# Fitting a helical minibinder to an oomycete profilin

How can one small protein satisfy both charged and oily neighbors? This site on profilin, an actin-binding protein from Oomycota, sets arginines beside tyrosines, prolines and aliphatic side chains. Covering the nonpolar parts releases water, but covering a charge without supplying a partner is costly.

Target: MEGKTLRAANSSSNVLTDDASNNVTATEPVTLASLQESIKVHSEWVKHVVFDGEGKILASNVKPLEGEVAAFLKLFNKREDTMASGIVLLNEQYDVHRFHPPLVYGRRGDPSQEEGEGIAVCKVTQGSRTLCCLITYVYPTLSARAVPQLKEFCETQCKLL

Starting binder: MKKLIEEIEKILEEFGDESSYLLYMDLVQYPKMSKEEIEEIVKLIPNPKYQKELLEFLKKIAQ

The two are predicted to dock like this:
């Protein structure tokens, strides 16, 4: 079982490279503009907030309320605190179901209702630099789709910004 | 239902075993699924630990 390793086929020979500049294996510079464009590919992400380790928002389609981003920065500090506090975004309370760095994720709303909303946060560090991305998603988007997409986005985009 | 199973199969193919627990969370989020449908989906989960956790969740919601 090679689940602990990245896909050995992360090369330019994959059909994933539709771009003439060969963007899968040849690492193009990641800019804020290109990162924002890559977010658009994930139409199932209802809300997103990309922020740095100081709490500065770098990209977002929502405006978090005062204190919310500062609280997001603490989500990876201590499992017990995070499980107890949950996540608050736009004054909506989400329960945390999993503390599994570099990921924290959960949901709000009645799981038997179409109104439920999943939330996930991923933290990446490159040297002394920290970036985080928070997303939400709603029915019919599966957490099993959105959360790994978020992790991959953070590894391939946020980490290289 | 067939569309959901196909999506789950694609997710498992693309992301592997790390998706098993997340599928557990999704079944809580997916409205109007019957016990039979959930049991069918449970069989798709490759990790026995998370398969067991999902079955225990099913017992909880059946009460």
């Amino acid at each position: 079982m090679e689940g602990k390793t990245l896909r050995a086929a992360n090369s330019s020979s994959n059909v994933l490279t539709d771009d003439a500049s060969n963007n899968v294996t040849a690492t193009e510079p990641v800019t804020l503009a290109s990162l924002q464009e890559s977010i658009k590919v994930h139409s199932e992400w209802v809300k997103h907030v990309v922020f740095d380790g100081e709490g500065k928002i770098l990209a977002s389609n929502v405006k978090p309320l005062e204190g919310e981003v500062a609280a997001f920065l603490k989500l990876f500090n201590k499992r017990e605190d995070t499980m107890a506090s949950g996540i608050v975004l736009l004054n909506e309370q989400y329960d945390v179901h999993r503390f599994h760095p570099p990921l924290v994720y959960g949901r709000r709303g009645d799981p038997s209702q179409e109104e439920g909303e999943g939330i996930a946060v991923c933290k990446v560090t490159q040297g002394s630099r920290t970036l985080c991305c928070l997303i939400t998603y709603v029915y019919p988007t599966l957490s099993a789709r959105a959360v790994p997409q978020l992790k991959e986005f953070c590894e391939t985009q946020c980490k290289l910004l | 239902m067939k569309k959901l199973i196909e999506e789950i199969e694609k997710i498992l193919e693309e992301f592997g075993d790390e998706s098993s627990y997340l599928l557990y969370m999704d079944l809580v989020q997916y409205p109007k699924m019957s016990k039979e449908e959930i049991e069918e989906i449970v069989k798709l989960i490759p990790n026995p630990k998370y398969q067991k956790e999902l079955l225990e969740f099913l017992k909880k919601i059946a009460q």

All structures and binding effects here, however plausible, are computed predictions and have not been measured. Each round mutates the working design, the best so far, and is compared with it. In the contacts discussed, residues numbered above 63 belong to the target and the rest to the binder.

## Round 1: M25D and P31L

What do an acid and a leucine do in helix 2?

Result: The pair is predicted to stabilize the complex greatly, and both enter the working design. M25 rested against H97, Y105 and G106; in a shifted pose, D25 forms a salt bridge with R98. P31 lay against Q113, E114 and Y139, whereas L31 only grazes P111, Y139 and L142. Charge pairing may help, but neither mutation is tested alone.

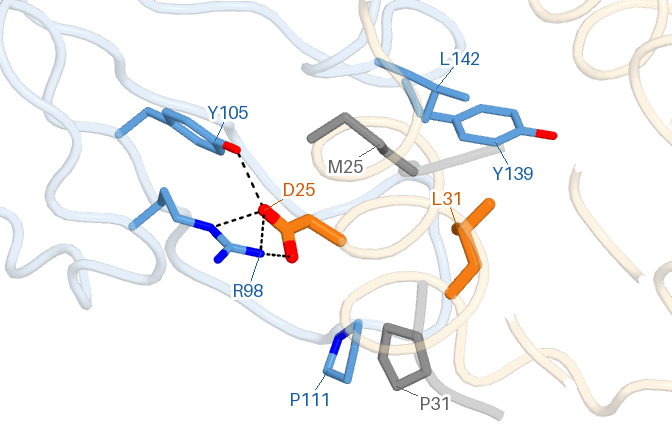
P31L and M25D near target R98, Y105, P111, Y139 and L142, old binder overlaid on the new pose, with old side chains gray, new ones orange and target residues blue. These views use one predicted model apiece and draw its polar contacts as dashes; the text follows the consensus of the predictions, so the two can differ.

## Round 2: L23F and L31W

How do larger side chains fare in helix 2?

Result: The variant ranks worse. Where the leucines made glancing contact, F23 settles against L142 and A144, and W31 against P111, Y139 and L142. However, E7 loses its hydrogen bond to the L142 backbone, so the bulk may disturb helix 1.

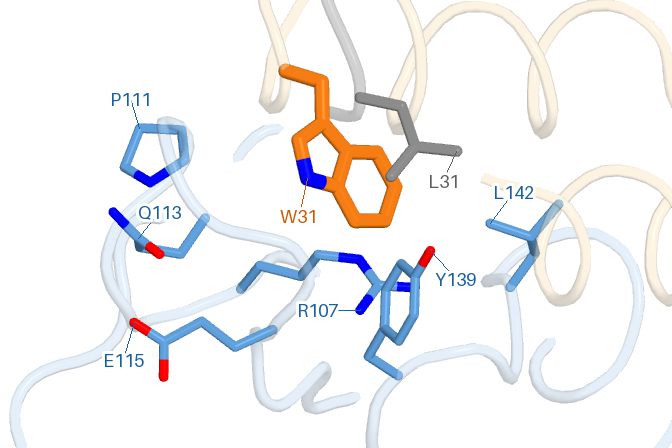
L31W near target R107, P111, Y139 and L142.

## Round 3: L22M and D26P

What about methionine and proline in the same helix?

Result: This is a far poorer predicted binder, with no reliable pose. L22 covered Y105, A144 and P148, while D26 paired with R107 and hydrogen-bonded to the S143 and A144 backbone. Proline cannot reproduce those bonds and strains helices, making it the likelier culprit.

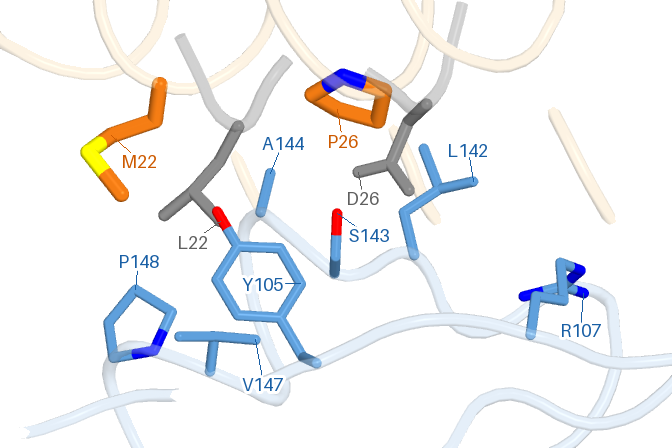
D26P and L22M near target Y105, R107, S143 and A144.

## Round 4: K3P and E14S

How does helix 1 respond to proline and serine?

Result: The mutations are predicted to destabilize the complex severely. K3 lay against P140 and E14 against R145; the variant cannot be placed with confidence. Lost contacts or a weakened helix could be responsible.

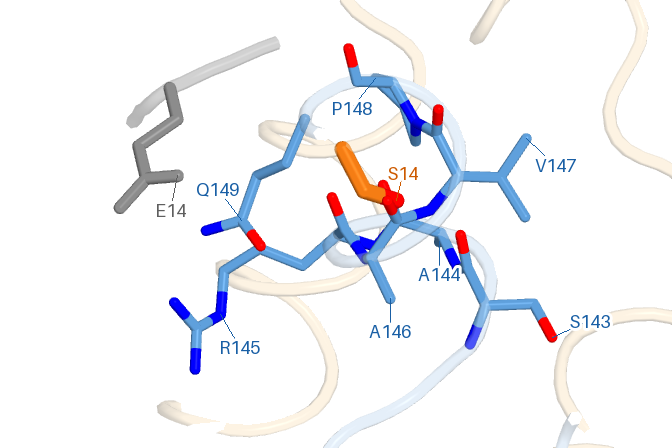
E14S near target R145, with the variant overlaid on the earlier pose.

## Round 5: E7F

What happens when an acid in helix 1 becomes aromatic?

Result: The design ranks far worse. E7 touched P140 and T141, hydrogen-bonded to the L142 backbone and formed a salt bridge with R145. F7 contacts L142, A144 and R145 but makes neither polar bond, suggesting that packing cannot replace them.

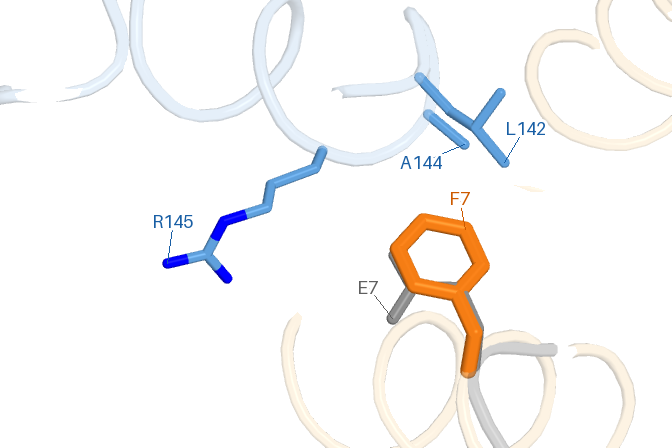
E7F near target L142, A144 and R145, with the old binder overlaid on the new pose.

## Round 6: E7Y and Y21A

And tyrosine there, with alanine in helix 2?

Result: The combination is a poorer predicted binder. Y7 keeps a hydrogen bond to the L142 backbone but offers R145 no opposite charge, a plausible cost. A21, like Y21, only brushes R98.

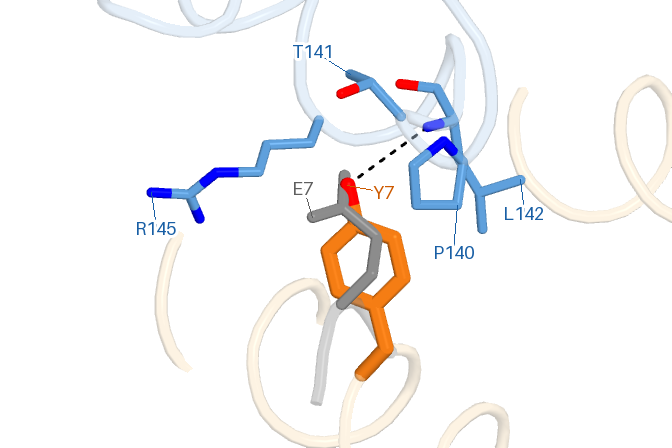
E7Y near target P140, T141, L142 and R145.

## Round 7: F15L and Y21L

What if an aromatic residue in each helix becomes leucine?

Result: Together they are predicted to destabilize the complex. F15 lay across R145, P148 and Q149, while Y21 grazed R98. Neither leucine holds a steady contact, and the broad ring of F15 is probably the greater loss.

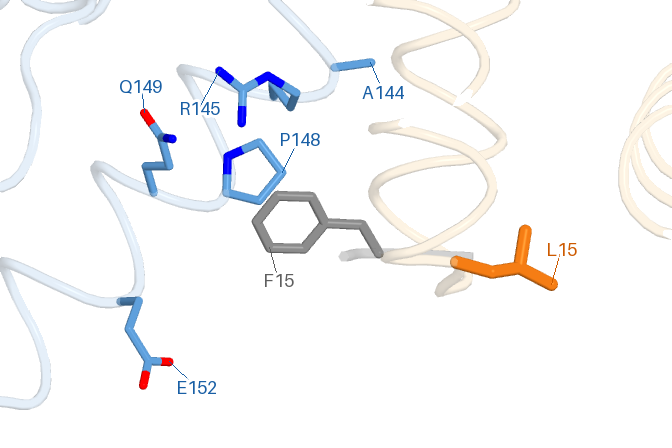
F15L near target R145, P148 and Q149.

## Round 8: L4R and L31Y

How do arginine in helix 1 and tyrosine in helix 2 compare with leucines?

Result: They rank worse. R4 gives up the light touch of L4 on Y139 and L142, and Y31 contacts only L142. K3 and E7 also leave P140, hinting that helix 1 sits less snugly.

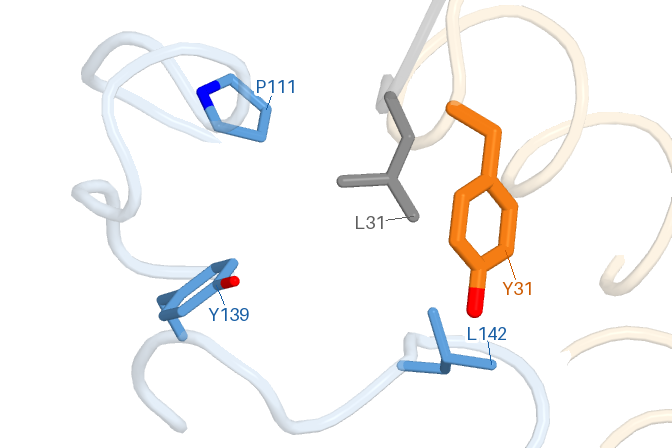
L31Y near target P111, Y139 and L142.

## Round 9: E7S and Q29E

What follows from removing an acid in helix 1 and adding one in helix 2?

Result: The exchange gives a poorer predicted binder. S7 hydrogen-bonds to the P140 backbone but lacks the links of E7 to L142 and R145. Q29 skimmed R98, and E29 merely skims H97, R98 and R107, apparently too little to compensate.

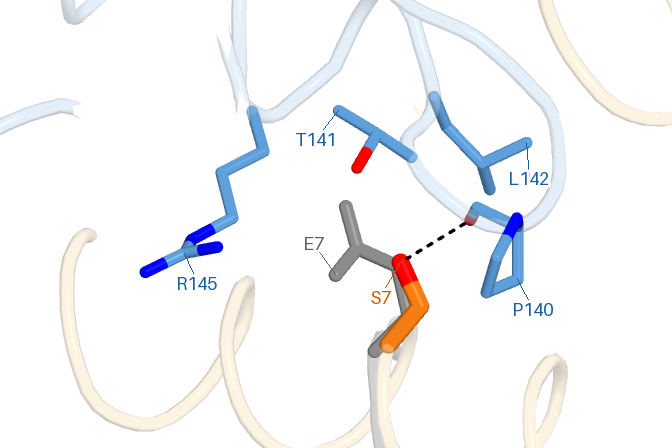
E7S near target P140, T141, L142 and R145.

## Round 10: F15K

What does lysine do late in helix 1?

Result: It is predicted to destabilize the complex. Like leucine earlier, K15 fails to keep the contacts of F15 with R145, P148 and Q149. This lone mutation strengthens the case for a ring here.

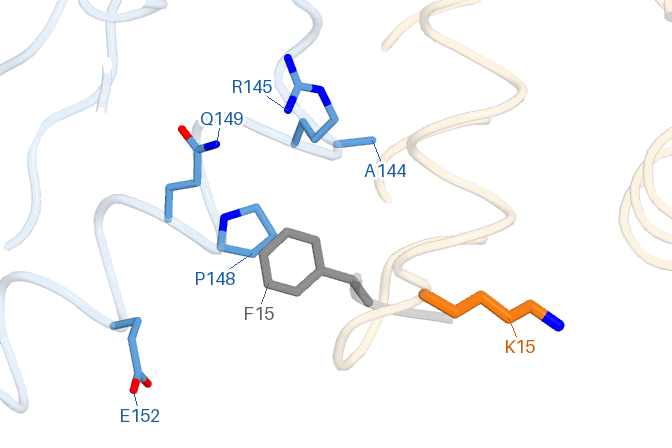
F15K near target R145, P148 and Q149.

## Round 11: L22D and Q29D

How does helix 2 fare with two more aspartates?

Result: The variant ranks better and becomes the working design. D22 keeps only A144 from the contacts of L22, dropping Y105 and P148. D29 grazes R107 as well as the R98 that Q29 brushed. The contacts do not explain the gain, though added negative charge may suit the nearby arginines.

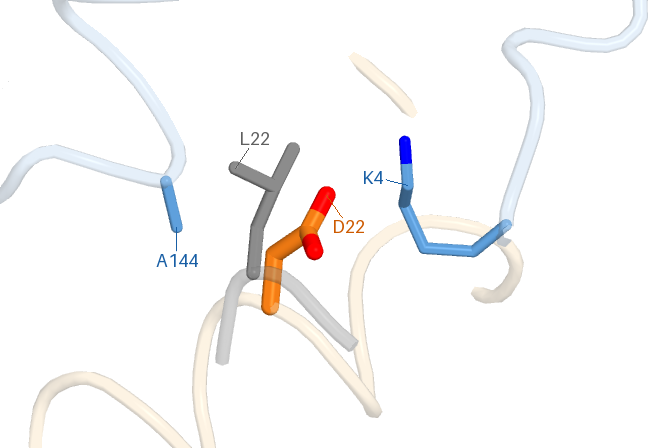
L22D with target K4 and A144, the old binder overlaid on the new pose.

## Round 12: L23Y and K32Q

What about tyrosine in helix 2 and glutamine in the following loop?

Result: This pair ranks far worse and yields no dependable pose. L23 lightly touched L142 and A144, and K32 sat near the like-charged R107. Removing that repulsion should help, so suspicion falls on the bulkier Y23.

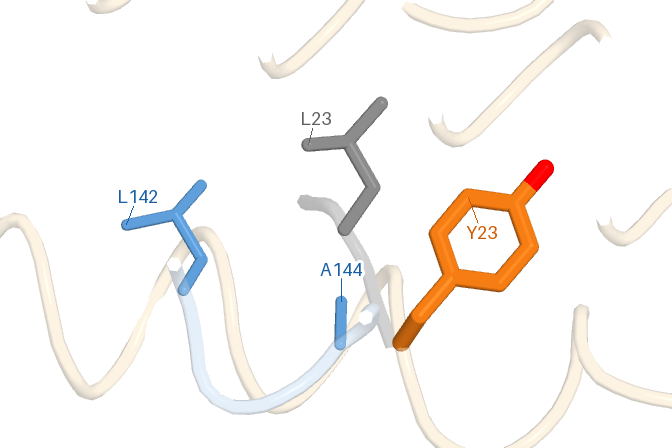
L23Y near target L142 and A144.

## Round 13: E7Y

What does this tyrosine do alone, in the current working design?

Result: It is predicted to destabilize the complex sharply, leaving no trustworthy pose. The loss of the salt bridge from E7 to R145 again offers a likely explanation.

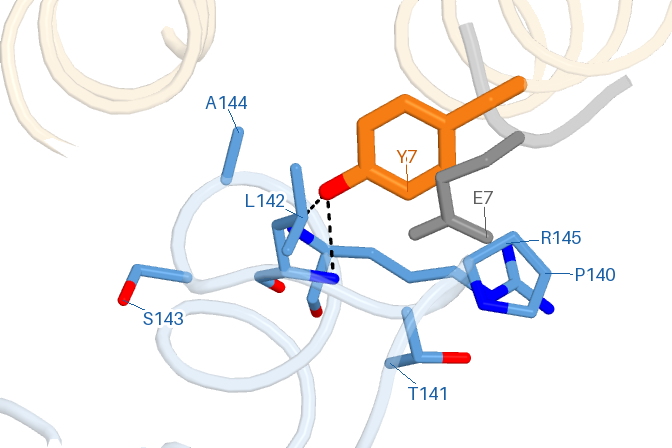
E7Y near target P140, T141, L142 and R145.

## Round 14: S19W

What happens when a serine early in helix 2 becomes tryptophan?

Result: The new variant is a better predicted binder and takes over as the working design. S19 had no lasting contact, whereas W19 covers A144, V147 and P148, probably shielding this nonpolar patch from water. D22 also gains a salt bridge with R98 and a hydrogen bond to Y105.

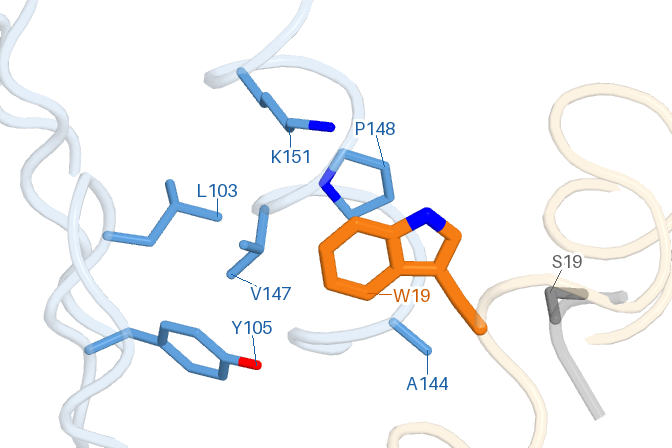
S19W near target Y105, A144, V147 and P148.

## Round 15: E7H and K10F

How do two rings fare a turn apart in helix 1?

Result: They rank far worse. H7 hydrogen-bonds to R145 but lacks the salt bridge and L142 backbone bond of E7. F10 still touches R145, without the repulsion of K10, yet E14 and F15 both lose that arginine. The hold on R145 appears to unravel.

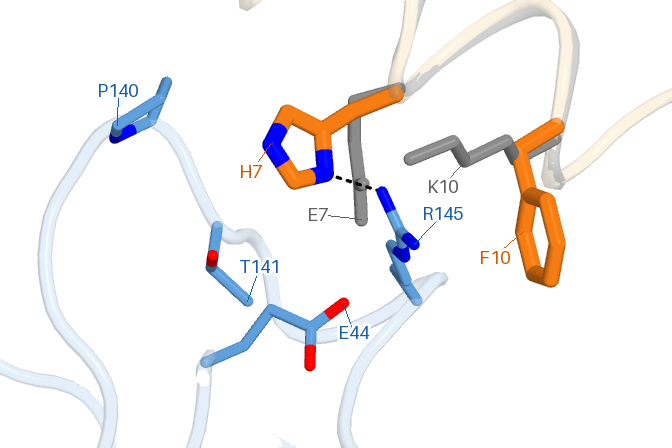
E7H and K10F near target P140, T141 and R145, with the old binder overlaid on the new pose.

## Round 16: D22E

What difference does a longer acid make in helix 2?

Result: The variant ranks about the same, and the working design retains D22. E22 preserves the bonds to R98 and Y105 and adds a hydrogen bond to H97 and contact with S143. Its greater flexibility may offset these additions.

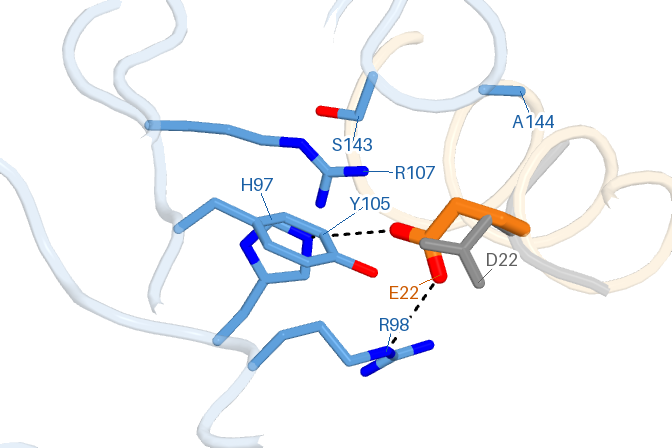
D22E near target H97, R98, Y105 and S143.

## The final design

The best design comes from round 14 and carries S19W, L22D, M25D, Q29D and P31L. It ranks far better than the start, with a confidently predicted interface.

Final binder: MKKLIEEIEKILEEFGDEWSYDLYDDLVDYLKMSKEEIEEIVKLIPNPKYQKELLEFLKKIAQ

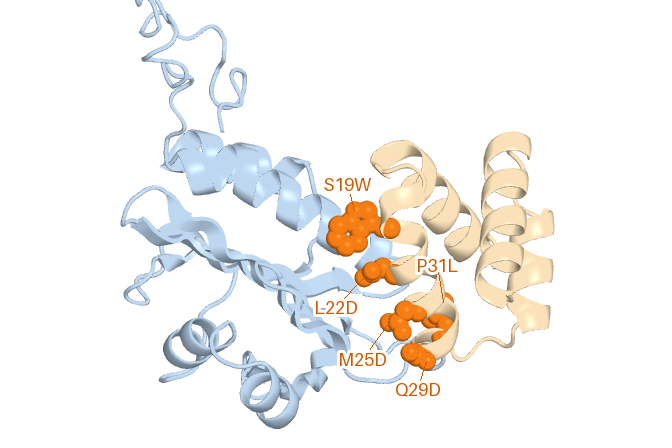
The final complex, with the target pale blue, the binder pale orange and side chains that differ from the start as orange spheres.

## What this target wants

The predictions favor acids facing the target's arginines. On helix 1, E7 and E14 pair with R145, and every variant replacing E7 ranks lower. On helix 2, either acid at position 22 reaches R98 and Y105. D25 and D26 now pair with R107, and D26 also bonds to the S143 and A144 backbone.

They also favor selectively placed nonpolar surface: F15 and W19 around P148, I11 against A144, and Y30 and L31 beside P111. Larger rings at positions 23 and 31 and new helix prolines look best avoided, although each is tested only alongside another mutation. Above all, the models discourage trading the charge of E7 or the ring of F15 for something else.